# Fitting a nanobody to a Mangrovimonas lipocalin

How does a binder grip a surface where acidic side chains sit among aromatic rings, greasy patches and an arginine? Burying a charged group costs it water, so close packing has to come with suitable polar partners. That is the problem this site poses on a lipocalin family protein from an unclassified Mangrovimonas. Every structure and effect described here is a computer prediction, not a measurement.

The target: MIKQNYLFWFLMLFILFSCSSNVEQGSSQNQNRALWGVWGHVALSIEGGDPITLYCPLILSVGATDFQEMRYYNDACESLDRTIGTYVFENSLITFQETDGPSYTSTVISLTDNEMVTQNIDSYSDEVMEHTWEKLDDI

The starting binder, a 116-residue nanobody: QVQLQESGGGLVQAGGSLRLSCAASGNVYSIIYMGWYRQAPGKEREFVAGIINDYTNYADSVKGRFTISRDNAKNTVYLQMNSLKPEDTAVYYCAARIAHRDYYYWGQGTQVTVSS

Structure prediction before any mutation:
Amino acid sequence: MIKQNYLFWFLMLFILFSCSSNVEQGSSQNQNRALWGVWGHVALSIEGGDPITLYCPLILSVGATDFQEMRYYNDACESLDRTIGTYVFENSLITFQETDGPSYTSTVISLTDNEMVTQNIDSYSDEVMEHTWEKLDDI
Amino acid sequence: QVQLQESGGGLVQAGGSLRLSCAASGNVYSIIYMGWYRQAPGKEREFVAGIINDYTNYADSVKGRFTISRDNAKNTVYLQMNSLKPEDTAVYYCAARIAHRDYYYWGQGTQVTVSS
């Protein structure tokens, strides 16, 4: 009973991700599936410089059409600030739309089963910023 | 959920100095970039200086005259402005961004006026 209920919740999560993309079944859904997963931020490189590691975890959970960004903070990284929204992935460009919030983009430079590299150009300094993400284990 | 408060602006004669401060509050641990920008009347807002960890960058027009620094204990960045010119007259804005986002939180600005 408890074990089956736990599996049901996990299956419901995957089903929700899949169902959200039914409107457009072609290439848009296939592109999104490559991004699906829970990603941990591991490095920032500015203009190809030495990697910078964030003090606390930054986790990006990507579903079928939605995302959740989890930003841990305080000295023990125990507090959590969270953002949710939707996204579109086209032509290697992810456009994030926060629920009742701003929109912003990232370019996917590389994407494997275990690693994602995204890039943005700082709109004020023109510096190229590369973010390396590692896929965290599934449930 | 970041709030920014600038201070330290004012009126100064050409050749003088000012130090601007920007105190951040809210979820400050996820901020990886803070910077200074300025807007003169009738002009677009322009980049002045930025800081990410130990990395600093400056607009060409202020290199050698302005210095950005950060006090992590106070979650505050500073802009030391030396050898001020009338062309430096503007409202100076503090900005911050979180992680991988190209989206900025802005302060309300502080006026700097440099008289000849």

Numbering runs sequentially along each chain, not by an antibody scheme. Each candidate is built on the template, the best design so far, and compared with it. Replacements are always in the binder.

1. Does I31L impair binding to the target? No, it improves predicted binding. Neither isoleucine nor leucine makes steady contact from this CDR1 position, although binder D102 now packs against target S123. Moving the side chain's branch may subtly reshape the loop, but the contacts offer no direct explanation. I31L joins the template.

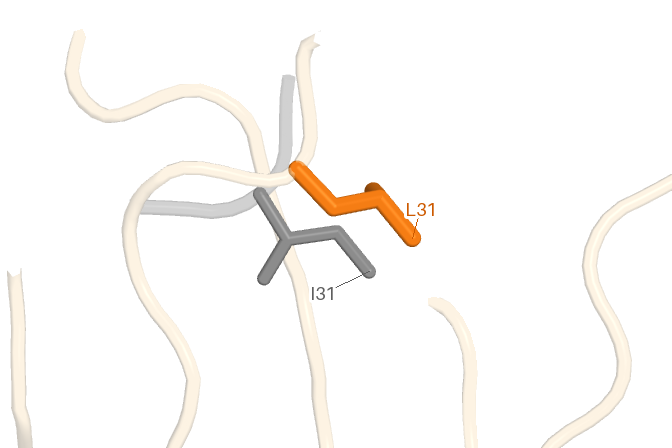
I31L, with no target residue near enough to draw; close-ups show old side chains in gray, new ones in orange and target residues in blue. These views use one predicted model apiece and draw its polar contacts as dashes; the description keeps to bonds found in a majority of the models.

2. Does N53V/Y55S leave binding unchanged? No, predicted binding drops sharply, and the complex has no reliable arrangement. In the template's CDR2, N53 touches target I52 and hydrogen-bonds to the backbone of target T53, while Y55 covers target I46 and I52. Valine cannot make that bond and serine offers little surface, so either could be responsible.

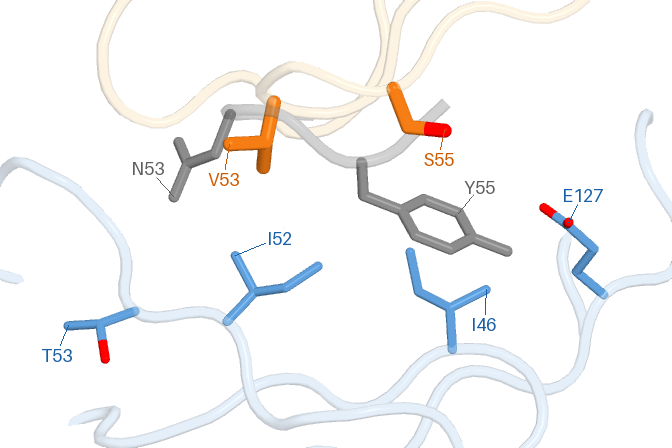
N53V/Y55S with target I46, I52, T53 and E127.

3. How does the H100Q variant bind compared with the template? It is predicted to bind more weakly. In CDR3, H100 hydrogen-bonds to target E69 and rests against target H131 and W133. Glutamine keeps the bond and the W133 contact but loses H131, which may account for the cost in this template. The histidine stays.

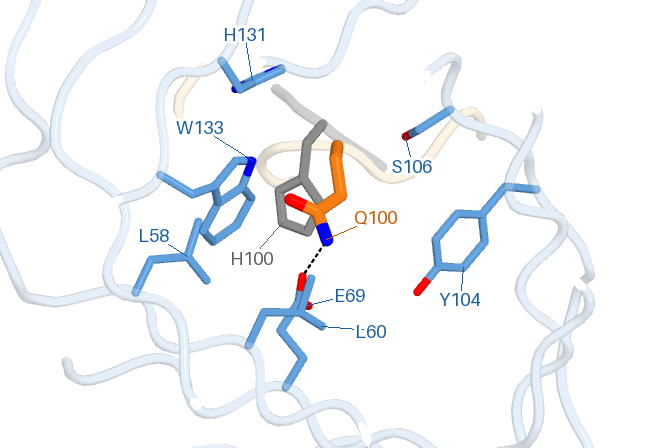
H100Q with target E69, H131 and W133.

4. A quick check on Y33W/N57D: gain, loss or wash? A predicted loss. Y33 in CDR1 and N57 in CDR2 both donate hydrogen bonds to target E127. Tryptophan makes no lasting contact, and aspartate puts a negative charge beside the glutamate. Binder Y104 gains packing on target D122, but both changes plausibly hurt, and their shares cannot be separated.

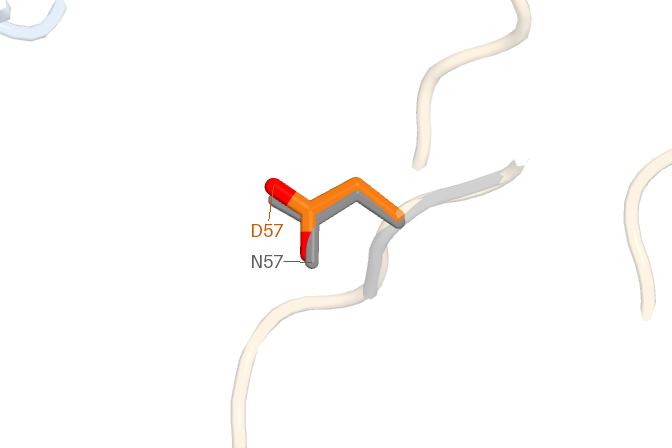
N57D, with the old binder laid onto the new pose and no target residue near enough to draw.

5. Does Y29L impair binding? Yes, the model has it weakened. This CDR1 position lies against target Y73 before and after, so the contact survives. A broad, flat ring probably fits the target's tyrosine better than a branched leucine does.

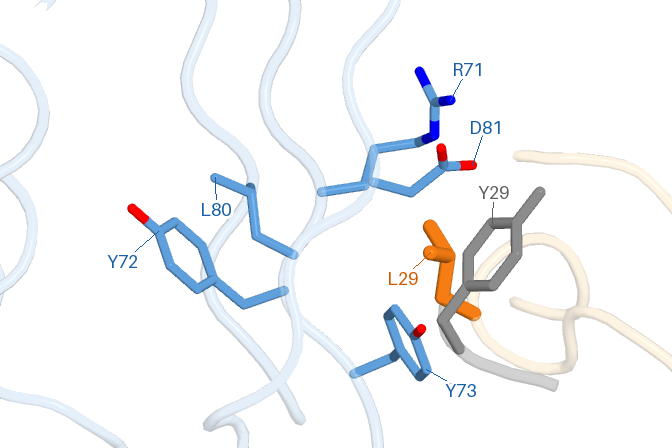
Y29L with target R71, Y73 and D81.

6. Does Y33Q leave binding unchanged? No, predicted binding falls a long way, with no trustworthy pose. Glutamine can donate hydrogen bonds, but it is shorter and more flexible than tyrosine. Target E127 seems to need a donor held in just the right place, which would also fit tryptophan's lost contact in candidate 4.

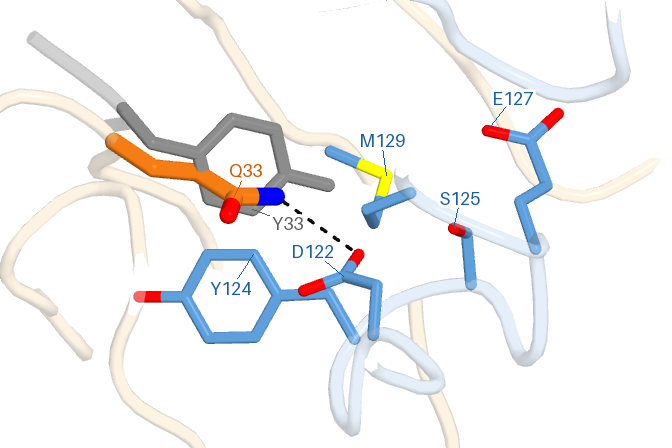
Y33Q with target Y124, E127 and M129.

7. How does the I32L variant compare with the template? It is expected to bind about as well. I32 in CDR1 touches target L54, whereas leucine finds no regular partner. Binder S30 also leaves target R71, while binder Y104 gains packing on target D122. These shifts may cancel, or simply matter little. The template keeps I32.

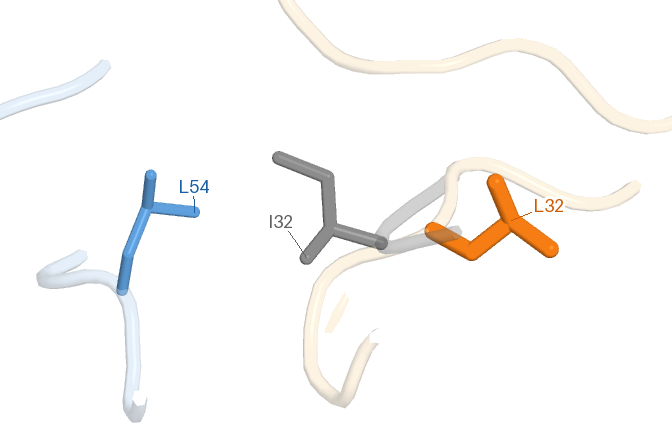
I32L with target L54.

8. Is R101Q a gain, a loss or a wash? A loss, by prediction. R101 in CDR3 forms a salt bridge with target E98 and packs on target Y104, despite the nearby positive charge of target R71. Glutamine keeps the packing and hydrogen-bonds to target E69, E98 and Y104, and the backbone of binder A99 bonds to target H131. These neutral bonds apparently do not replace what arginine supplies, whether charge or shape.

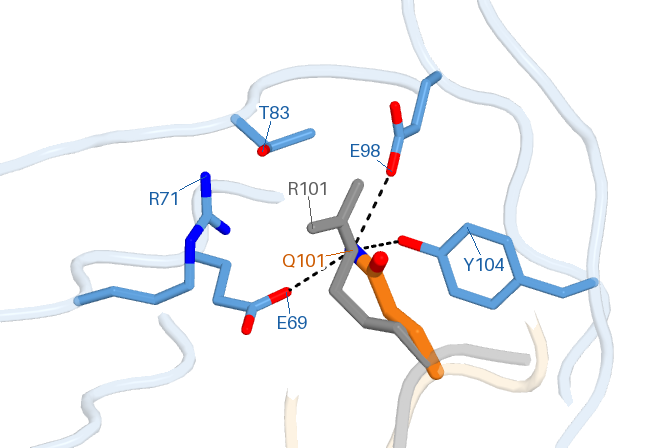
R101Q with target E69, R71, E98 and Y104.

9. Does S30R/A99S impair binding? Yes, severely in the model, which finds no convincing pose. S30 in CDR1 sits against target R71, so arginine would bring like charges together. A99 in CDR3 just grazes target L44, N120, M129 and H131, where a hydroxyl might be awkward to bury. Neither replacement can be blamed alone.

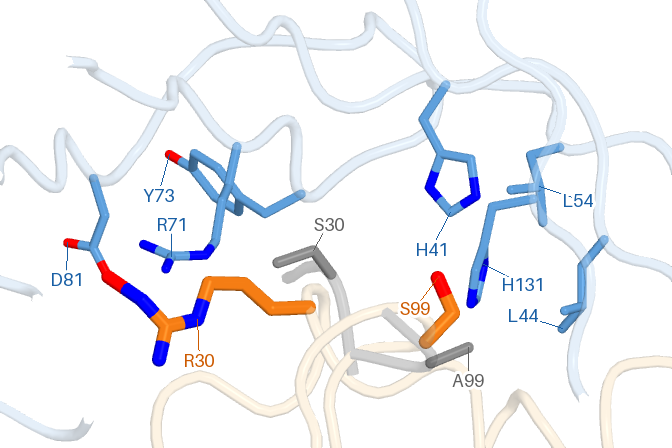
S30R/A99S with target L44, R71 and H131.

10. Does N57R leave binding unchanged? No, computed binding goes down. Arginine trades asparagine's hydrogen bond to target E127 for a salt bridge, and binder I52 and Y104 gain packing on target I46 and D122, respectively. That sounds attractive, but the position may suit a compact, neutral donor better than a long, charged one.

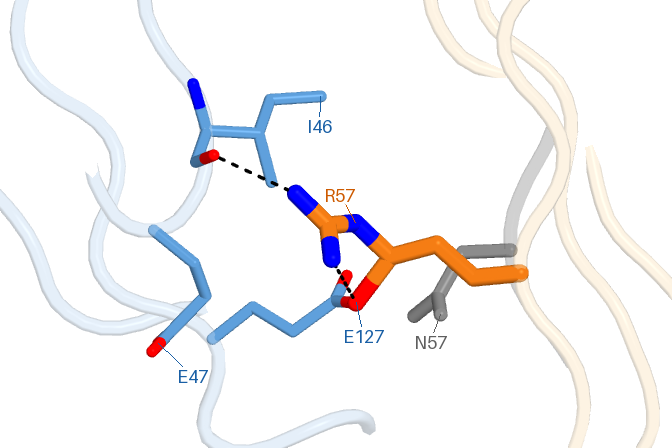
N57R with target I46, E47 and E127.

11. How does the A99R variant bind relative to the template? Far more weakly, the prediction says, with no dependable pose. Alanine's light contact with target L44, N120, M129 and H131 might suggest space to fill. More likely, the loop passes too close to the target here to accommodate a large, charged side chain.

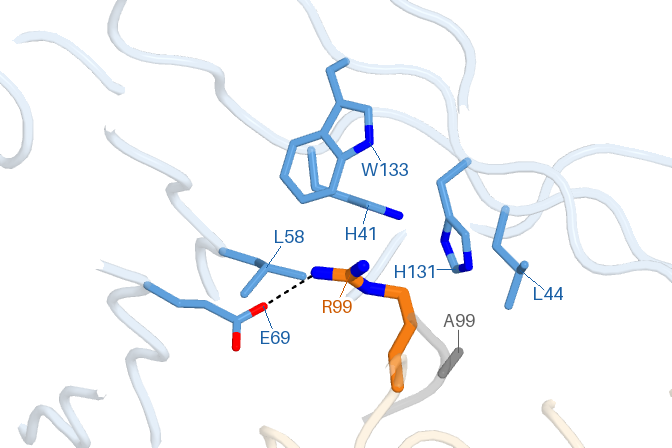
A99R with target H41, L44, H131 and W133.

12. Gain, loss or wash for N57Y? A large predicted loss. The ring packs on target I46 and E127, but the hydrogen bond to E127 disappears, and binder N53 comes away from target I52. As with arginine, extra bulk seems a poor exchange for asparagine's well-placed amide.

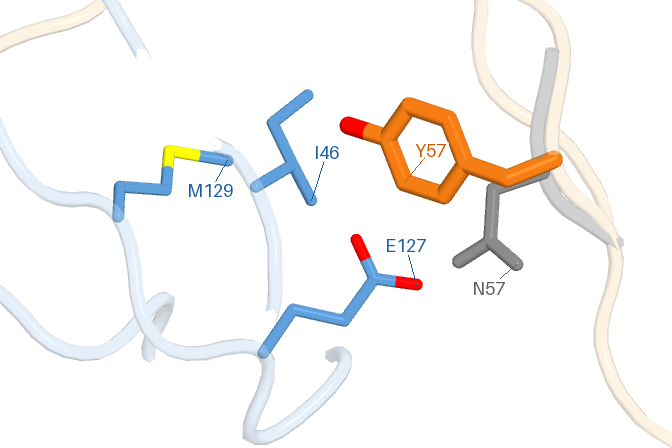
N57Y with target I46, E127 and M129.

13. Does I98Y impair binding? No, predicted binding improves greatly. Both residues pack on target R71 from CDR3, but an aromatic face can form a cation–π interaction with arginine, a plausible advantage. Elsewhere, binder L31 takes over target L54 from binder I32, binder Y33 packs on target E127, and binder R97 bonds to target N120, while binder N53 loses its backbone bond to target T53. The benefit may therefore be spread across the interface. I98Y joins I31L in the template.

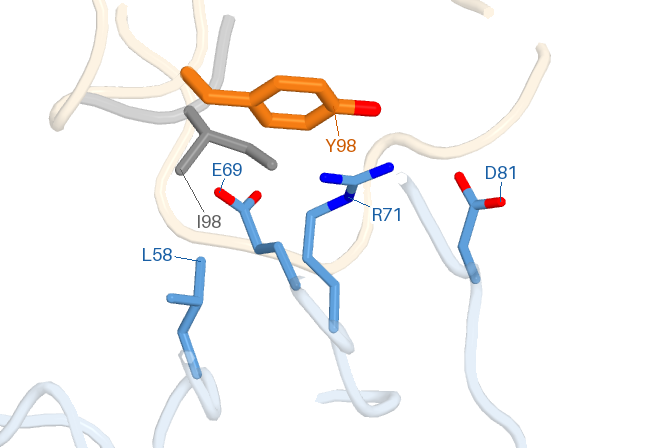
I98Y with target L58, E69, R71 and D81.

14. Does Y103M leave binding unchanged? No, modelled binding goes down steeply. Methionine still touches target P102 from CDR3, but aromatic rings stack particularly well on proline, and the ring may also brace the loop. Binder N27 loses its bond to target D81 and binder Y33 its packing on target E127, though binder I52 reaches target L44.

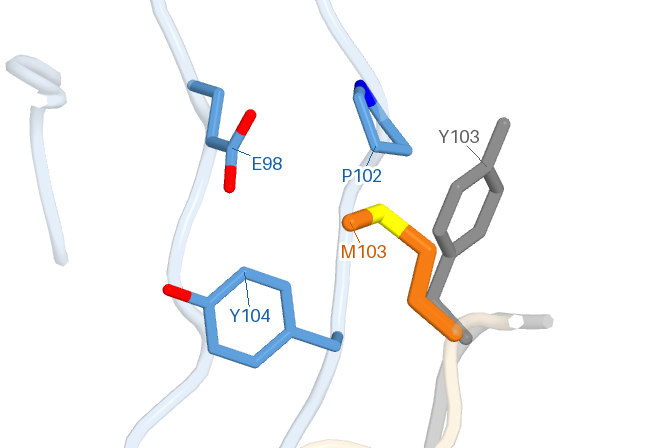
Y103M with target E98, P102 and Y104.

15. How does the D102M variant compare with the template? Its predicted binding is much the same. D102 in CDR3 hydrogen-bonds to target S123 but lies near the like charge of target D122. Methionine gives up both features and packs along target N120 through S123. Binder Y104 gains a bond to the backbone of target S123, while binder R97 loses its bond to target N120. The trade looks even, and D102 stays.

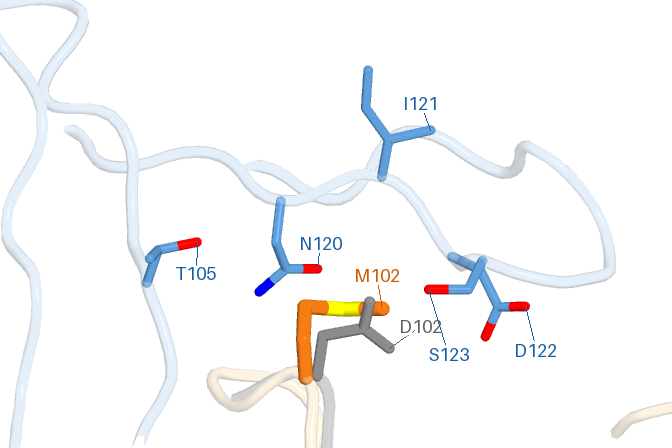
D102M with target N120, I121, D122 and S123.

16. A quick check on R101H: gain, loss or wash? A wash, as computed. In this template arginine forms salt bridges with target E69 and E98. Histidine keeps a hydrogen bond to E69 and the packing on target Y104, without the repulsion from target R71. New bonds from binder H100 and D102 to target S106 and T105 may compensate for the lost bridges, which are evidently dispensable here. R101 remains.

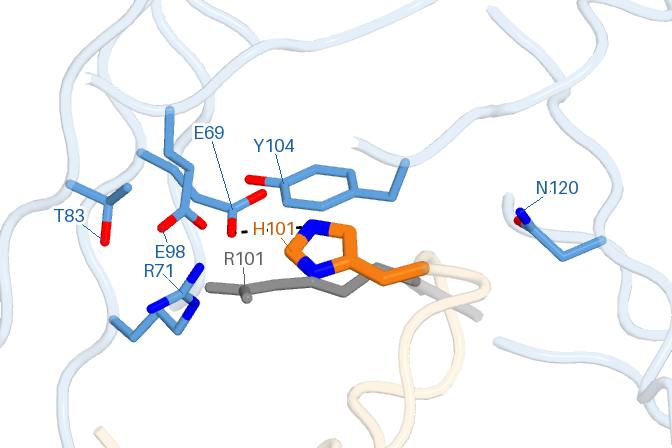
R101H with target E69, R71, E98 and Y104.

17. Does H100Q/Y104H impair binding? No, it is predicted to improve it. Q100 gives up target L58 and W133, but keeps the bond to target E69, packs on target H131 and bonds to it through the backbone. Nearby in CDR3, H104 preserves tyrosine's bond to target D122 and packing on target Y124. Binder Y98 gains a bond to target D81, and binder R101 touches target T83. H100Q alone lost ground in an earlier template, so the gain could reflect Y104H, the pairing or the presence of Y98. Both replacements are kept.

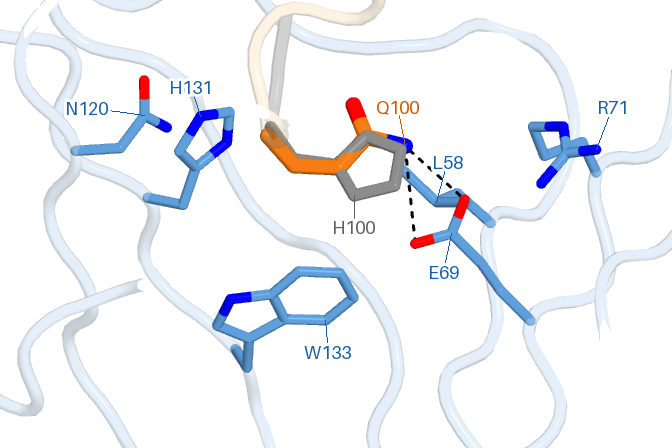
H100Q with target E69, R71, H131 and W133.

The best design is I31L/I98Y/H100Q/Y104H. It has a confidently modelled interface and is predicted to bind far better than the starting nanobody.

Its sequence: QVQLQESGGGLVQAGGSLRLSCAASGNVYSLIYMGWYRQAPGKEREFVAGIINDYTNYADSVKGRFTISRDNAKNTVYLQMNSLKPEDTAVYYCAARYAQRDYHYWGQGTQVTVSS

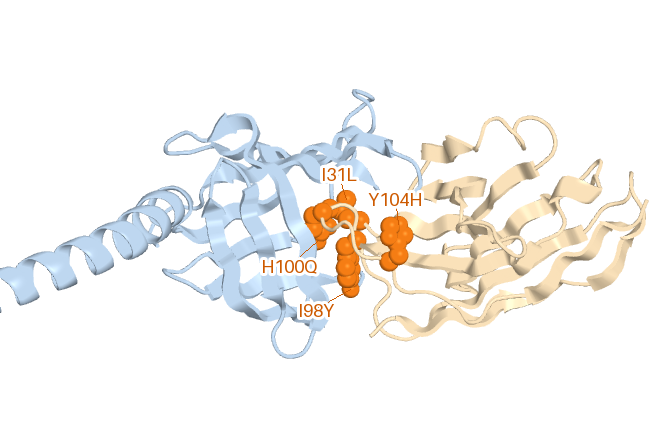
The final complex, with the target in pale blue, the binder in pale orange and the replaced side chains as orange spheres.

So what does this target want? The predictions favor aromatic rings at particular spots: binder Y98 against target R71, Y103 against target P102 and Y29 against target Y73. They also favor precisely placed, neutral donors from binder Y33 and N57 to target E127, with binder Y55 alongside covering target I46, and a leucine at binder position 31.

Along CDR3, the favored design has R97 and H104 meeting target D122, a small residue at 99, a donor to target E69 at 100, and arginine or histidine at 101. Positions 32 and 102 tolerate the alternatives tried. The predictions argue against bulk at 57 or 99, against replacing those tyrosines with flexible or smaller side chains, and against assuming that an added salt bridge must help.